The target was a guanylate kinase-like domain-containing protein, possibly represented by a single domain. Its site spanned helices, strands and loops, mixing lysines and arginines with several tyrosines and some acidic residues.

Target sequence: MKDQESKPKKIIILVGPSGSGKTTLGRDLSDKGYKKLVTTTTRKPRPGEVDGRDYYFRDEADLEPSDFVEQTTYNNHTYGLTKAEIEASLKQFDVVHVSLDRNGAQALKELWPKESVVIFIAISEEVMAERMLKRGESQDLVDQRLDYCRRTGELEPPSLADYVLENQDLKESLTRIQAIIEKEI

Starting minibinder, 71 residues: QERQEAEVYRLMQEALQRLQEAARRGAGDEALQAFKDEADQILDQFLVSEEFEIQSHKFFFDQAQEAIAQQ

Predicted structure:
């Protein structure tokens, strides 16, 4: 089997704020047959979750910090993308995809710089507020979310982004992502 | 699923408000642990996507920590 350097492999990394449509675009990529990289967590599965689909559910004792490309801990639960998942997936697939925050995307790009393609899925404050209200969220929560975005710069594409897509129309955005994939392979 | 996500945000917002009030009274460290436990219980009640779970953790926990740091 040829090593990875003889044939280009790509990791499509979707980054963007909550409400940008990133989840729907990720699911659409999976429906098109692109392998989704699955996050590992130390929490127990909830009803309806499936190991290897929603997360890899693992005991903390079986994991070490060096297993992860990136990880975070919330309320004693670890969430992270493992090096093993990336390595195994790139052996089987030419194009894989994952959604990460900007810090995770940076970490992944540092370890796989040739393979990583970071696409920032942009959303305006106006569209974010509109979508939140349509889901039934209160105006108070909308105001709080926008304040958070302004303070953190969450709506601003990071310098590590290779592409910036404003997601107004999900069908158009998916077409643009597929064009990016075709260009990169 | 969008209705469940909106309800999670509402419950998390209420929990954050309780933490912020406790932090103003100087009880921030104990309130932070209570907030973390409550947030986990809220997320256990709903079927939400991986992205929503991780992003809601980040959004509310960052603000919880900011409230404690401002004490």
């Amino acid at each position: 089997m040829k090593d990875q350097e003889s044939k280009p492999k790509k990791i499509i990394i979707l980054v963007g704020p909550s409400g940008s449509g990133k989840t729907t675009l990720g699911r659409d990529l999976s429906d098109k047959g692109y392998k989704k990289l699955v996050t590992t967590t130390t929490r127990k599965p909830r009803p309806g979750e499936v190991d290897g689909r929603d997360y890899y559910f693992r005991d903390e004792a079986d994991l070490e910090p060096s297993d992860f490309v990136e990880q975070t801990t919330y309320n004693n639960h670890t969430y992270g993308l493992t090096k093993a998942e990336i390595e195994a997936s790139l052996k089987q697939f030419d194009v894989v995809h994952v959604s990460l925050d900007r810090n995770g995307a940076q970490a992944l790009k540092e370890l796989w710089p040739k393979e990583s393609v970071v696409i920032f899925i942009a959303i305006s404050e106006e569209v974010m507020a509109e979508r939140m209200l349509k889901r039934g969220e209160s105006q108070d929560l909308v105001d709080q979310r926008l304040d958070y975005c302004r303070r953190t710069g969450e709506l601003e594409p990071p310098s590590l982004a290779d592409y910036v897509l404003e997601n107004q129309d999900l069908k158009e955005s998916l077409t643009r992502i597929q064009a990016i994939i075709e260009k990169e392979i | 699923q969008e209705r469940q996500e909106a309800e999670v945000y509402r419950l998390m917002q209420e929990a954050l408000q309780r933490l912020q009030e406790a932090a103003r009274r100087g009880a921030g460290d104990e309130a932070l642990q209570a907030f973390k436990d409550e947030a986990d219980q809220i997320l256990d009640q709903f079927l939400v996507s991986e992205e929503f779970e991780i992003q809601s953790h980040k959004f509310f926990f960052d603000q919880a920590q900011e409230a404690i740091a401002q004490q």

Every structure and binding outcome described here came from computation rather than experiment.

The binder's third helix supplied most of the starting interface, with glutamates near its beginning and aromatic residues farther along. The second helix reached target Arg46, Asn75 and His77, while the first lay against the stretch from target Arg135 to Gln144. Each candidate was made from the best design so far, the incumbent, and compared with it.

The first candidate carried F61R, and its predicted affinity was far below that of the starting design. In the third helix, binder Phe61 had rested against target Tyr74 and Asn75. With arginine, the binder could not be placed reliably, suggesting that a flexible, charged chain was a poor replacement for a ring on this surface.

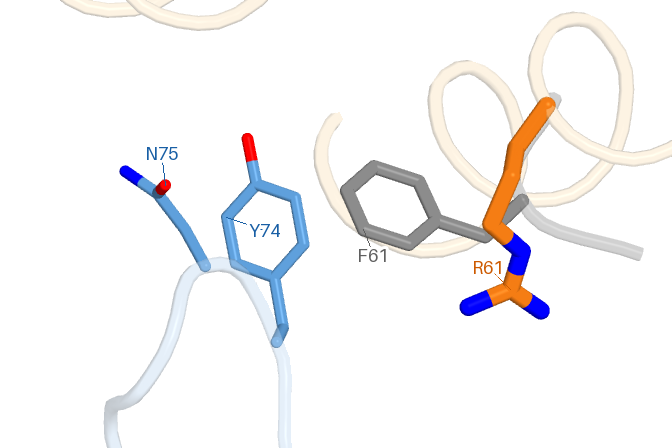
F61R, with the old side chain in gray, the new one in orange, and target Tyr74 and Asn75 in blue. The close-ups each come from a single predicted structure, whose polar contacts are dashed; a bond that most other predictions lack is treated as absent in the text.

The binder was next modified through E50L and E53F, and its predicted affinity fell steeply. Both glutamates lay in the third helix, where Glu50 had formed a salt bridge with target Lys36, and Glu53 with target Arg43 and Arg46. No dependable binding arrangement emerged. Lost charge pairing was a likely cause, although this candidate could not apportion the blame.

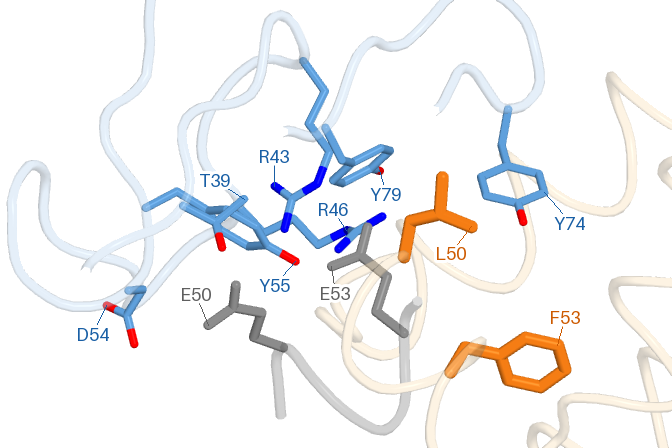
E50L and E53F, laid onto the earlier pose, near target Thr39, Arg43, Arg46, Tyr55 and Tyr79.

Computation for E53I alone gave much weaker binding, again without a trustworthy pose. Besides pairing with the arginines, binder Glu53 had hydrogen-bonded to target Tyr55 and Tyr79. Isoleucine could do neither, and these interactions apparently outweighed any repulsion between the glutamate and nearby target Glu49.

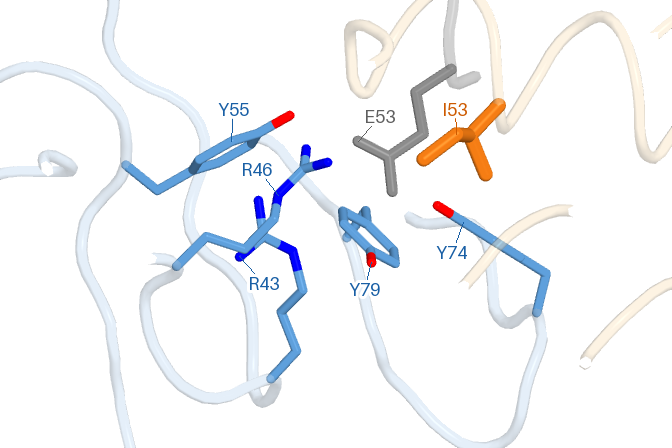
E53I among target Arg43, Arg46, Tyr55, Tyr74 and Tyr79.

With Q55E, predicted affinity was raised greatly, and the candidate became the incumbent. Binder Gln55, in the third helix, had touched target Ser18 and hydrogen-bonded to its backbone. Glutamate instead formed a salt bridge with target Lys22, which binder Glu51 relinquished. Hydrogen bonds also appeared from binder Tyr9 to target Arg145, and from binder Gln33 and Asp37 to target Asn75, so the benefit may have extended beyond the charge pair.

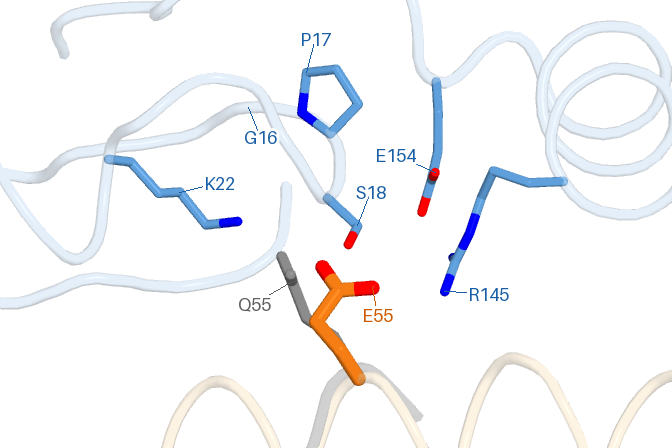
Q55E beside target Ser18, Lys22, Arg145 and Glu154.

Q33H altered the second helix, and modelled affinity fell. Binder Gln33 had hydrogen-bonded to target Asn75, whereas histidine found no lasting partner, and the bond from binder Asp37 to the same asparagine also vanished. The ring probably could not reproduce the reach and geometry of glutamine's amide.

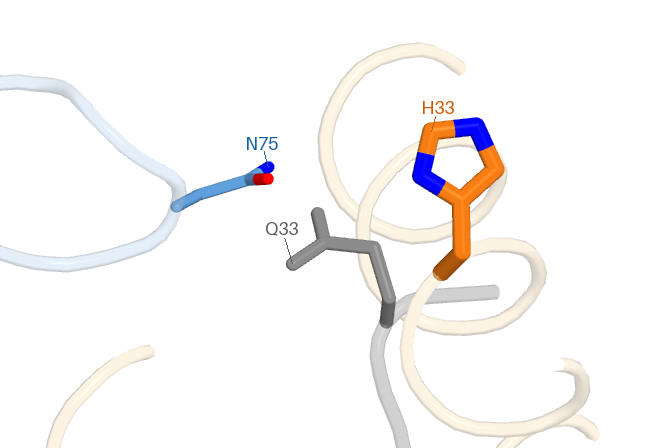
Q33H with target Asn75.

For Y9R, far weaker binding was computed. In the first helix, binder Tyr9 had lain against target Glu137 and Leu141 while hydrogen-bonding to Arg145. The candidate had no well-defined position on the target. A positive charge close to target Arg145 may have been unfavorable, despite the neighboring glutamate.

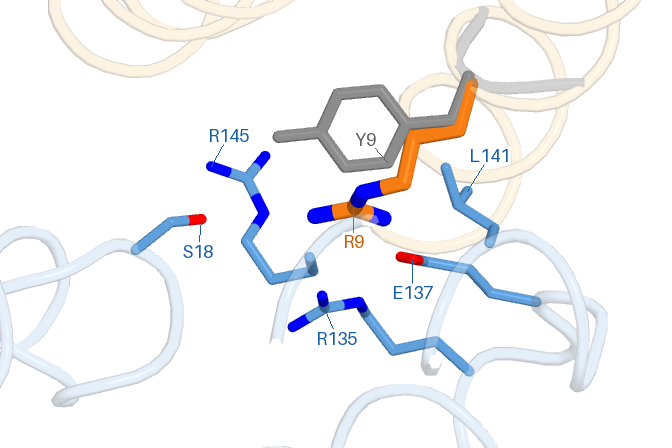
Y9R, laid onto the earlier pose, near target Arg135, Glu137, Leu141 and Arg145.

Another candidate carried Y9P, and its expected affinity was lower than the incumbent's. Proline still touched target Glu137 but gave up Leu141 and Arg145. Binder Gln33 and Asp37 also lost their bonds to target Asn75, although binder Glu51 regained its salt bridge to target Lys22. Proline's short, nonpolar side chain and tendency to disturb helices were both plausible liabilities.

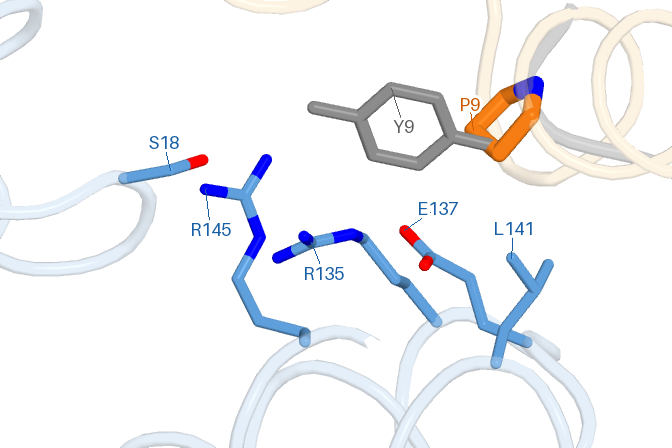
Y9P near target Glu137, Leu141 and Arg145.

When S49D and K58Y were introduced together, predicted affinity dropped sharply. In a binder loop, Ser49 had only grazed target Thr23, whereas aspartate settled against it and paired with target Arg27. In the third helix, however, Lys58 surrendered its salt bridge to target Asp101, and the tyrosine made only glancing contacts. That loss may have outweighed the new pair, but neither substitution was tested alone.

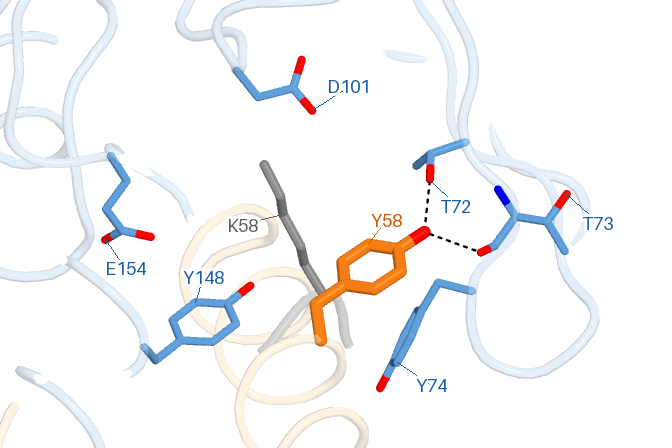
K58Y among target Thr72, Thr73, Asp101, Tyr148 and Glu154.

The calculation for Y9H with Q63Y gave essentially unaltered binding, and the incumbent stayed. Binder His9 hydrogen-bonded to target Glu137 but lacked the tyrosine's contacts with Leu141 and Arg145. In the third helix, Tyr63 replaced a scarcely engaged glutamine, lying against target Gln144, Tyr148 and Arg151 and adding hydrogen bonds, including to Asp147. Gains and losses may have cancelled, or both may have mattered little.

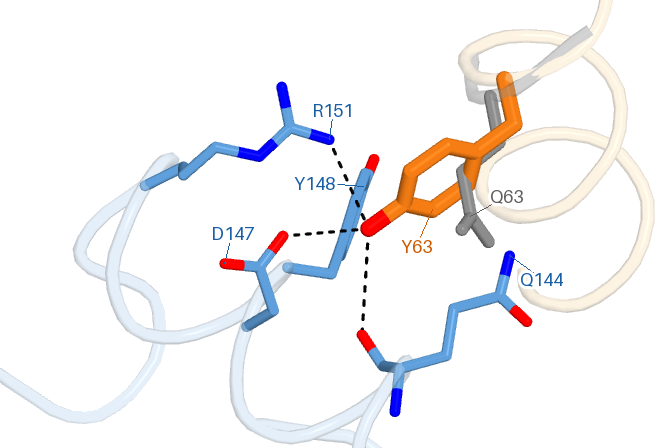
Q63Y with target Gln144, Asp147, Tyr148 and Arg151.

With F61Y, predicted affinity was raised, and the substitution was carried forward alongside Q55E. The binder's ring remained against target Tyr74, and the new tyrosine hydrogen-bonded to the backbone of target Asn75, while binder Lys36 lost its own backbone bond to that residue. Unlike arginine, tyrosine seemed to add a useful polar group without sacrificing aromatic packing.

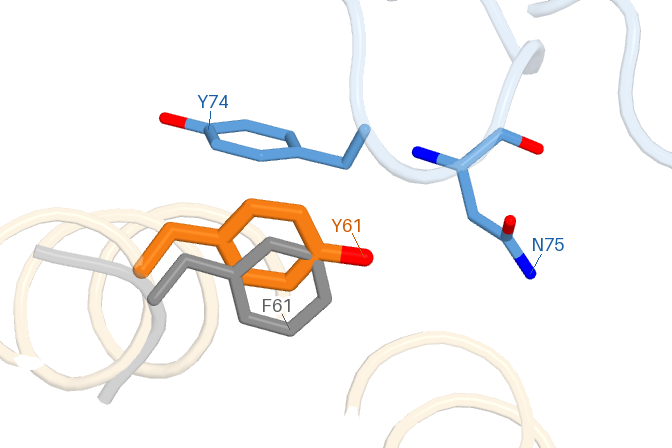
F61Y beside target Tyr74 and Asn75.

The second helix was then modified through D37K, and computed affinity declined. Binder Asp37 had hydrogen-bonded to target Asn75, but lysine made no persistent contact. Binder Gln33, Asp40 and Tyr61 also lost their hydrogen bonds to that residue, with Asp40 turning to target His77. Replacing an acceptor with a long, positively charged donor appeared to unsettle the whole network.

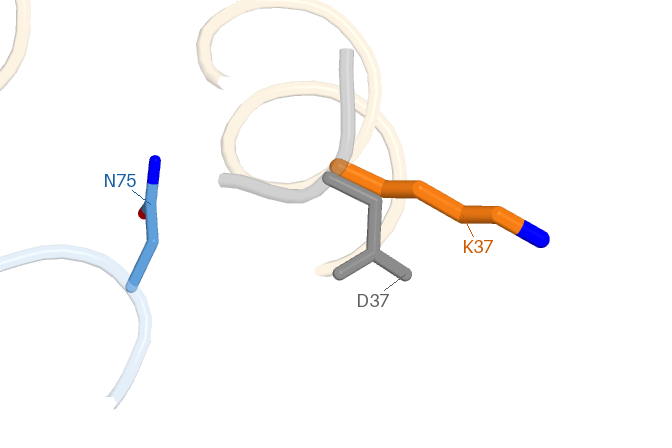
D37K with target Asn75.

Much weaker binding was computed for E50L on its own. Leucine preserved packing against target Thr39 and Tyr55 and reached Tyr79, but forfeited the salt bridge to target Lys36 and the hydrogen bond to Thr39. Contacts from the other binder helices also lapsed. Nonpolar contact was apparently no substitute for the carboxylate here.

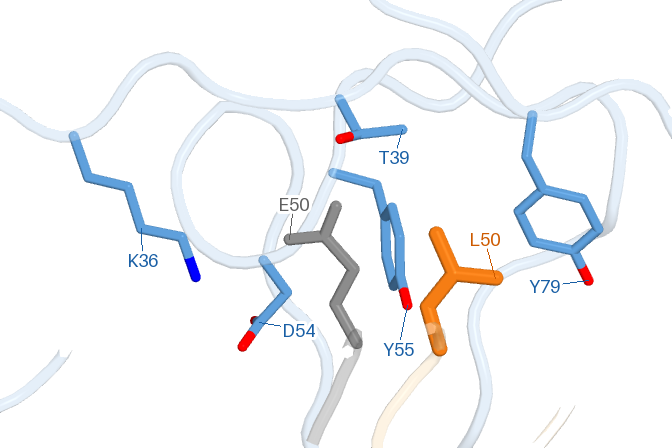
E50L among target Lys36, Thr39, Asp54, Tyr55 and Tyr79.

In the candidate combining E55M and H57F, both in the third helix, predicted affinity was lowered. Methionine lay against target Pro17 and Ser18 without the salt bridge to Lys22. Phenylalanine kept histidine's contacts with target Tyr74 and Tyr79 and added Asn75, whose backbone bond to binder Tyr61 disappeared. Either substitution could have been responsible.

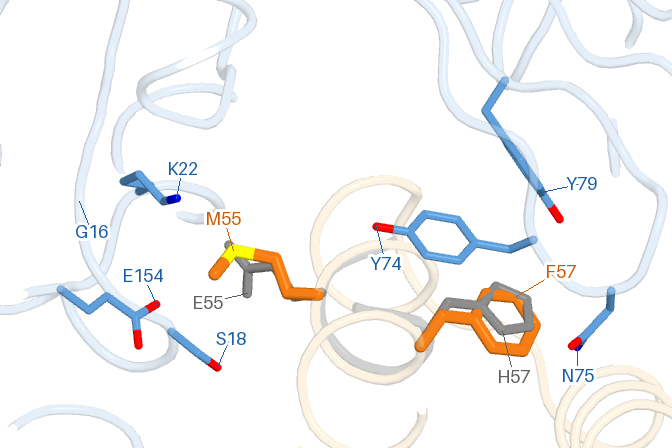
E55M and H57F near target Ser18, Lys22, Tyr74, Asn75 and Tyr79.

D44K reversed a charge in the second helix, and modelled affinity fell heavily. Binder Asp44 had formed a salt bridge with target Arg46, whereas lysine held on to nothing. The binder shifted, and its Glu50 now paired with target Arg43 and Arg46. The original bridge had probably helped to fix the binder's orientation.

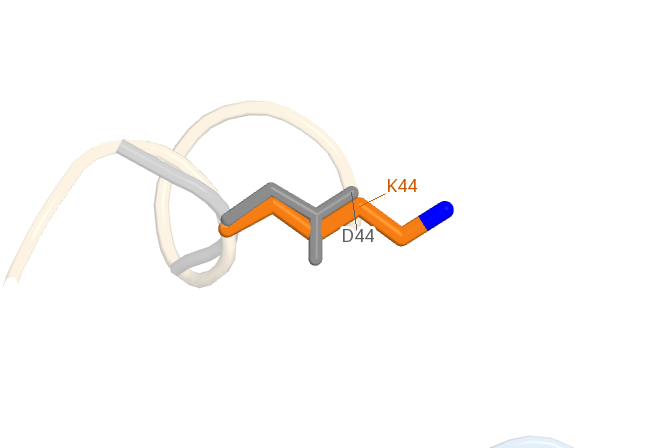
D44K, with the old binder laid onto the new pose and no target residue close enough to draw.

Computation for Y9Q with H57L gave tighter binding, and both substitutions passed into the incumbent. Binder Gln9 retained tyrosine's packing against target Glu137 and Leu141 and its hydrogen bond to Arg145. Binder Leu57, like histidine, rested on target Tyr74 and Tyr79. Elsewhere, binder Gln13 and Gln63 lost hydrogen bonds to target Gln144, and Gln63 bonded to target Arg151. These similar contacts neither explained the gain nor showed which substitution produced it.

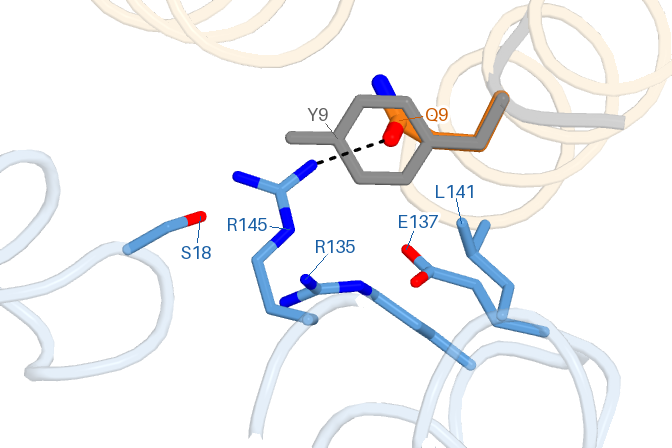
Y9Q near target Glu137, Leu141 and Arg145.

With D40P, expected affinity was lowered relative to the new incumbent. Binder Asp40 had both touched and hydrogen-bonded to target Asn75. Proline kept only the packing, and binder Gln33 and Lys36 lost contacts with the same asparagine. The missing acceptor and strain within the second helix could each have contributed.

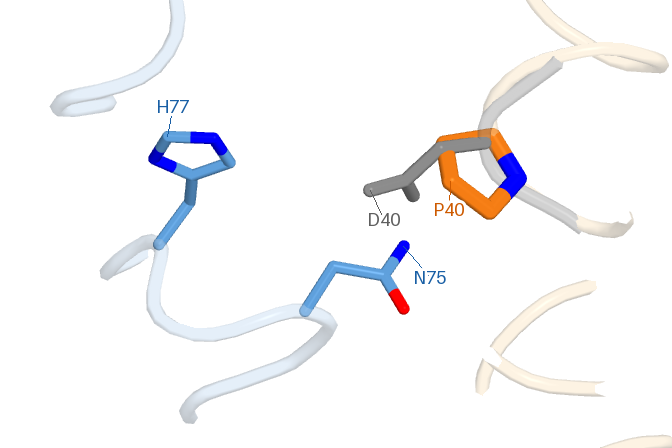
D40P beside target Asn75 and His77.

The binder was modified through Y61F and D62S, and its predicted affinity held about steady, so neither was kept. Phe61 packed against target Tyr74 and Asn75 without tyrosine's hydrogen bond, and neighboring Ser62 merely brushed target Tyr148, to which aspartate had hydrogen-bonded. Bonds regained from binder Lys36 to target Asn75 and from binder Asp40 to target His77 may have compensated.

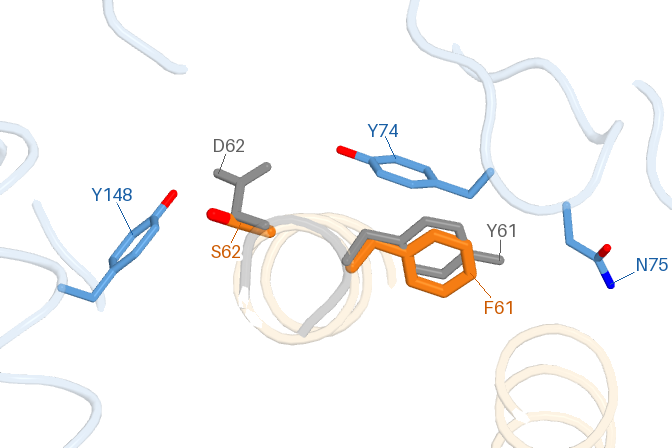
Y61F and D62S with target Tyr74, Asn75 and Tyr148.

For K58R, computed binding was much the same, and lysine was retained. Binder Lys58 had by now formed salt bridges with target Asp101 and Glu154. Arginine kept the latter and exchanged the former for a hydrogen bond to target Tyr148, seemingly an even trade between positive side chains.

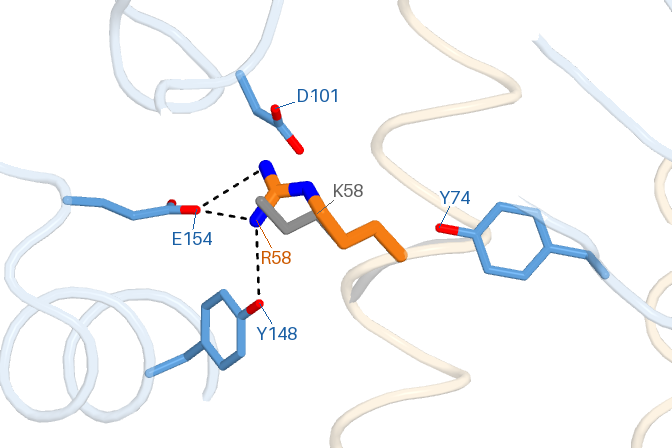
K58R among target Tyr74, Asp101, Tyr148 and Glu154.

The best design overall combined Y9Q, Q55E, H57L and F61Y. Its interface was modelled with confidence, and it was predicted to bind far better than the starting design.

Final sequence: QERQEAEVQRLMQEALQRLQEAARRGAGDEALQAFKDEADQILDQFLVSEEFEIESLKFFYDQAQEAIAQQ

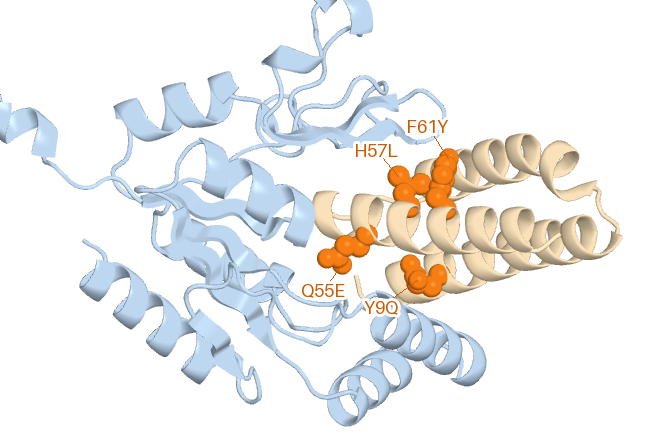
The final complex, with the target in pale blue, the binder in pale orange, and the substituted side chains as orange spheres.

The predictions favored, above all, a binder that met the target's basic residues with carboxylates: Glu50 for target Lys36, Glu53 for Arg43 and Arg46, Asp44 for Arg46, and Glu55 for Lys22. Around target Asn75, they favored hydrogen bonding by binder Gln33, Asp37 and Asp40. Target Tyr74 was suited by an aromatic ring at binder position 61, with tyrosine ahead of phenylalanine when compared alone. Glutamine at binder position 9 and leucine at 57 were supported only as a pair, while either lysine or arginine served at 58. The changes to avoid, on this computed evidence, were hydrophobic replacements at binder positions 50 and 53, positive charges at 9, 37, 44 and 61, histidine at 33, and proline at the helical positions 9 and 40.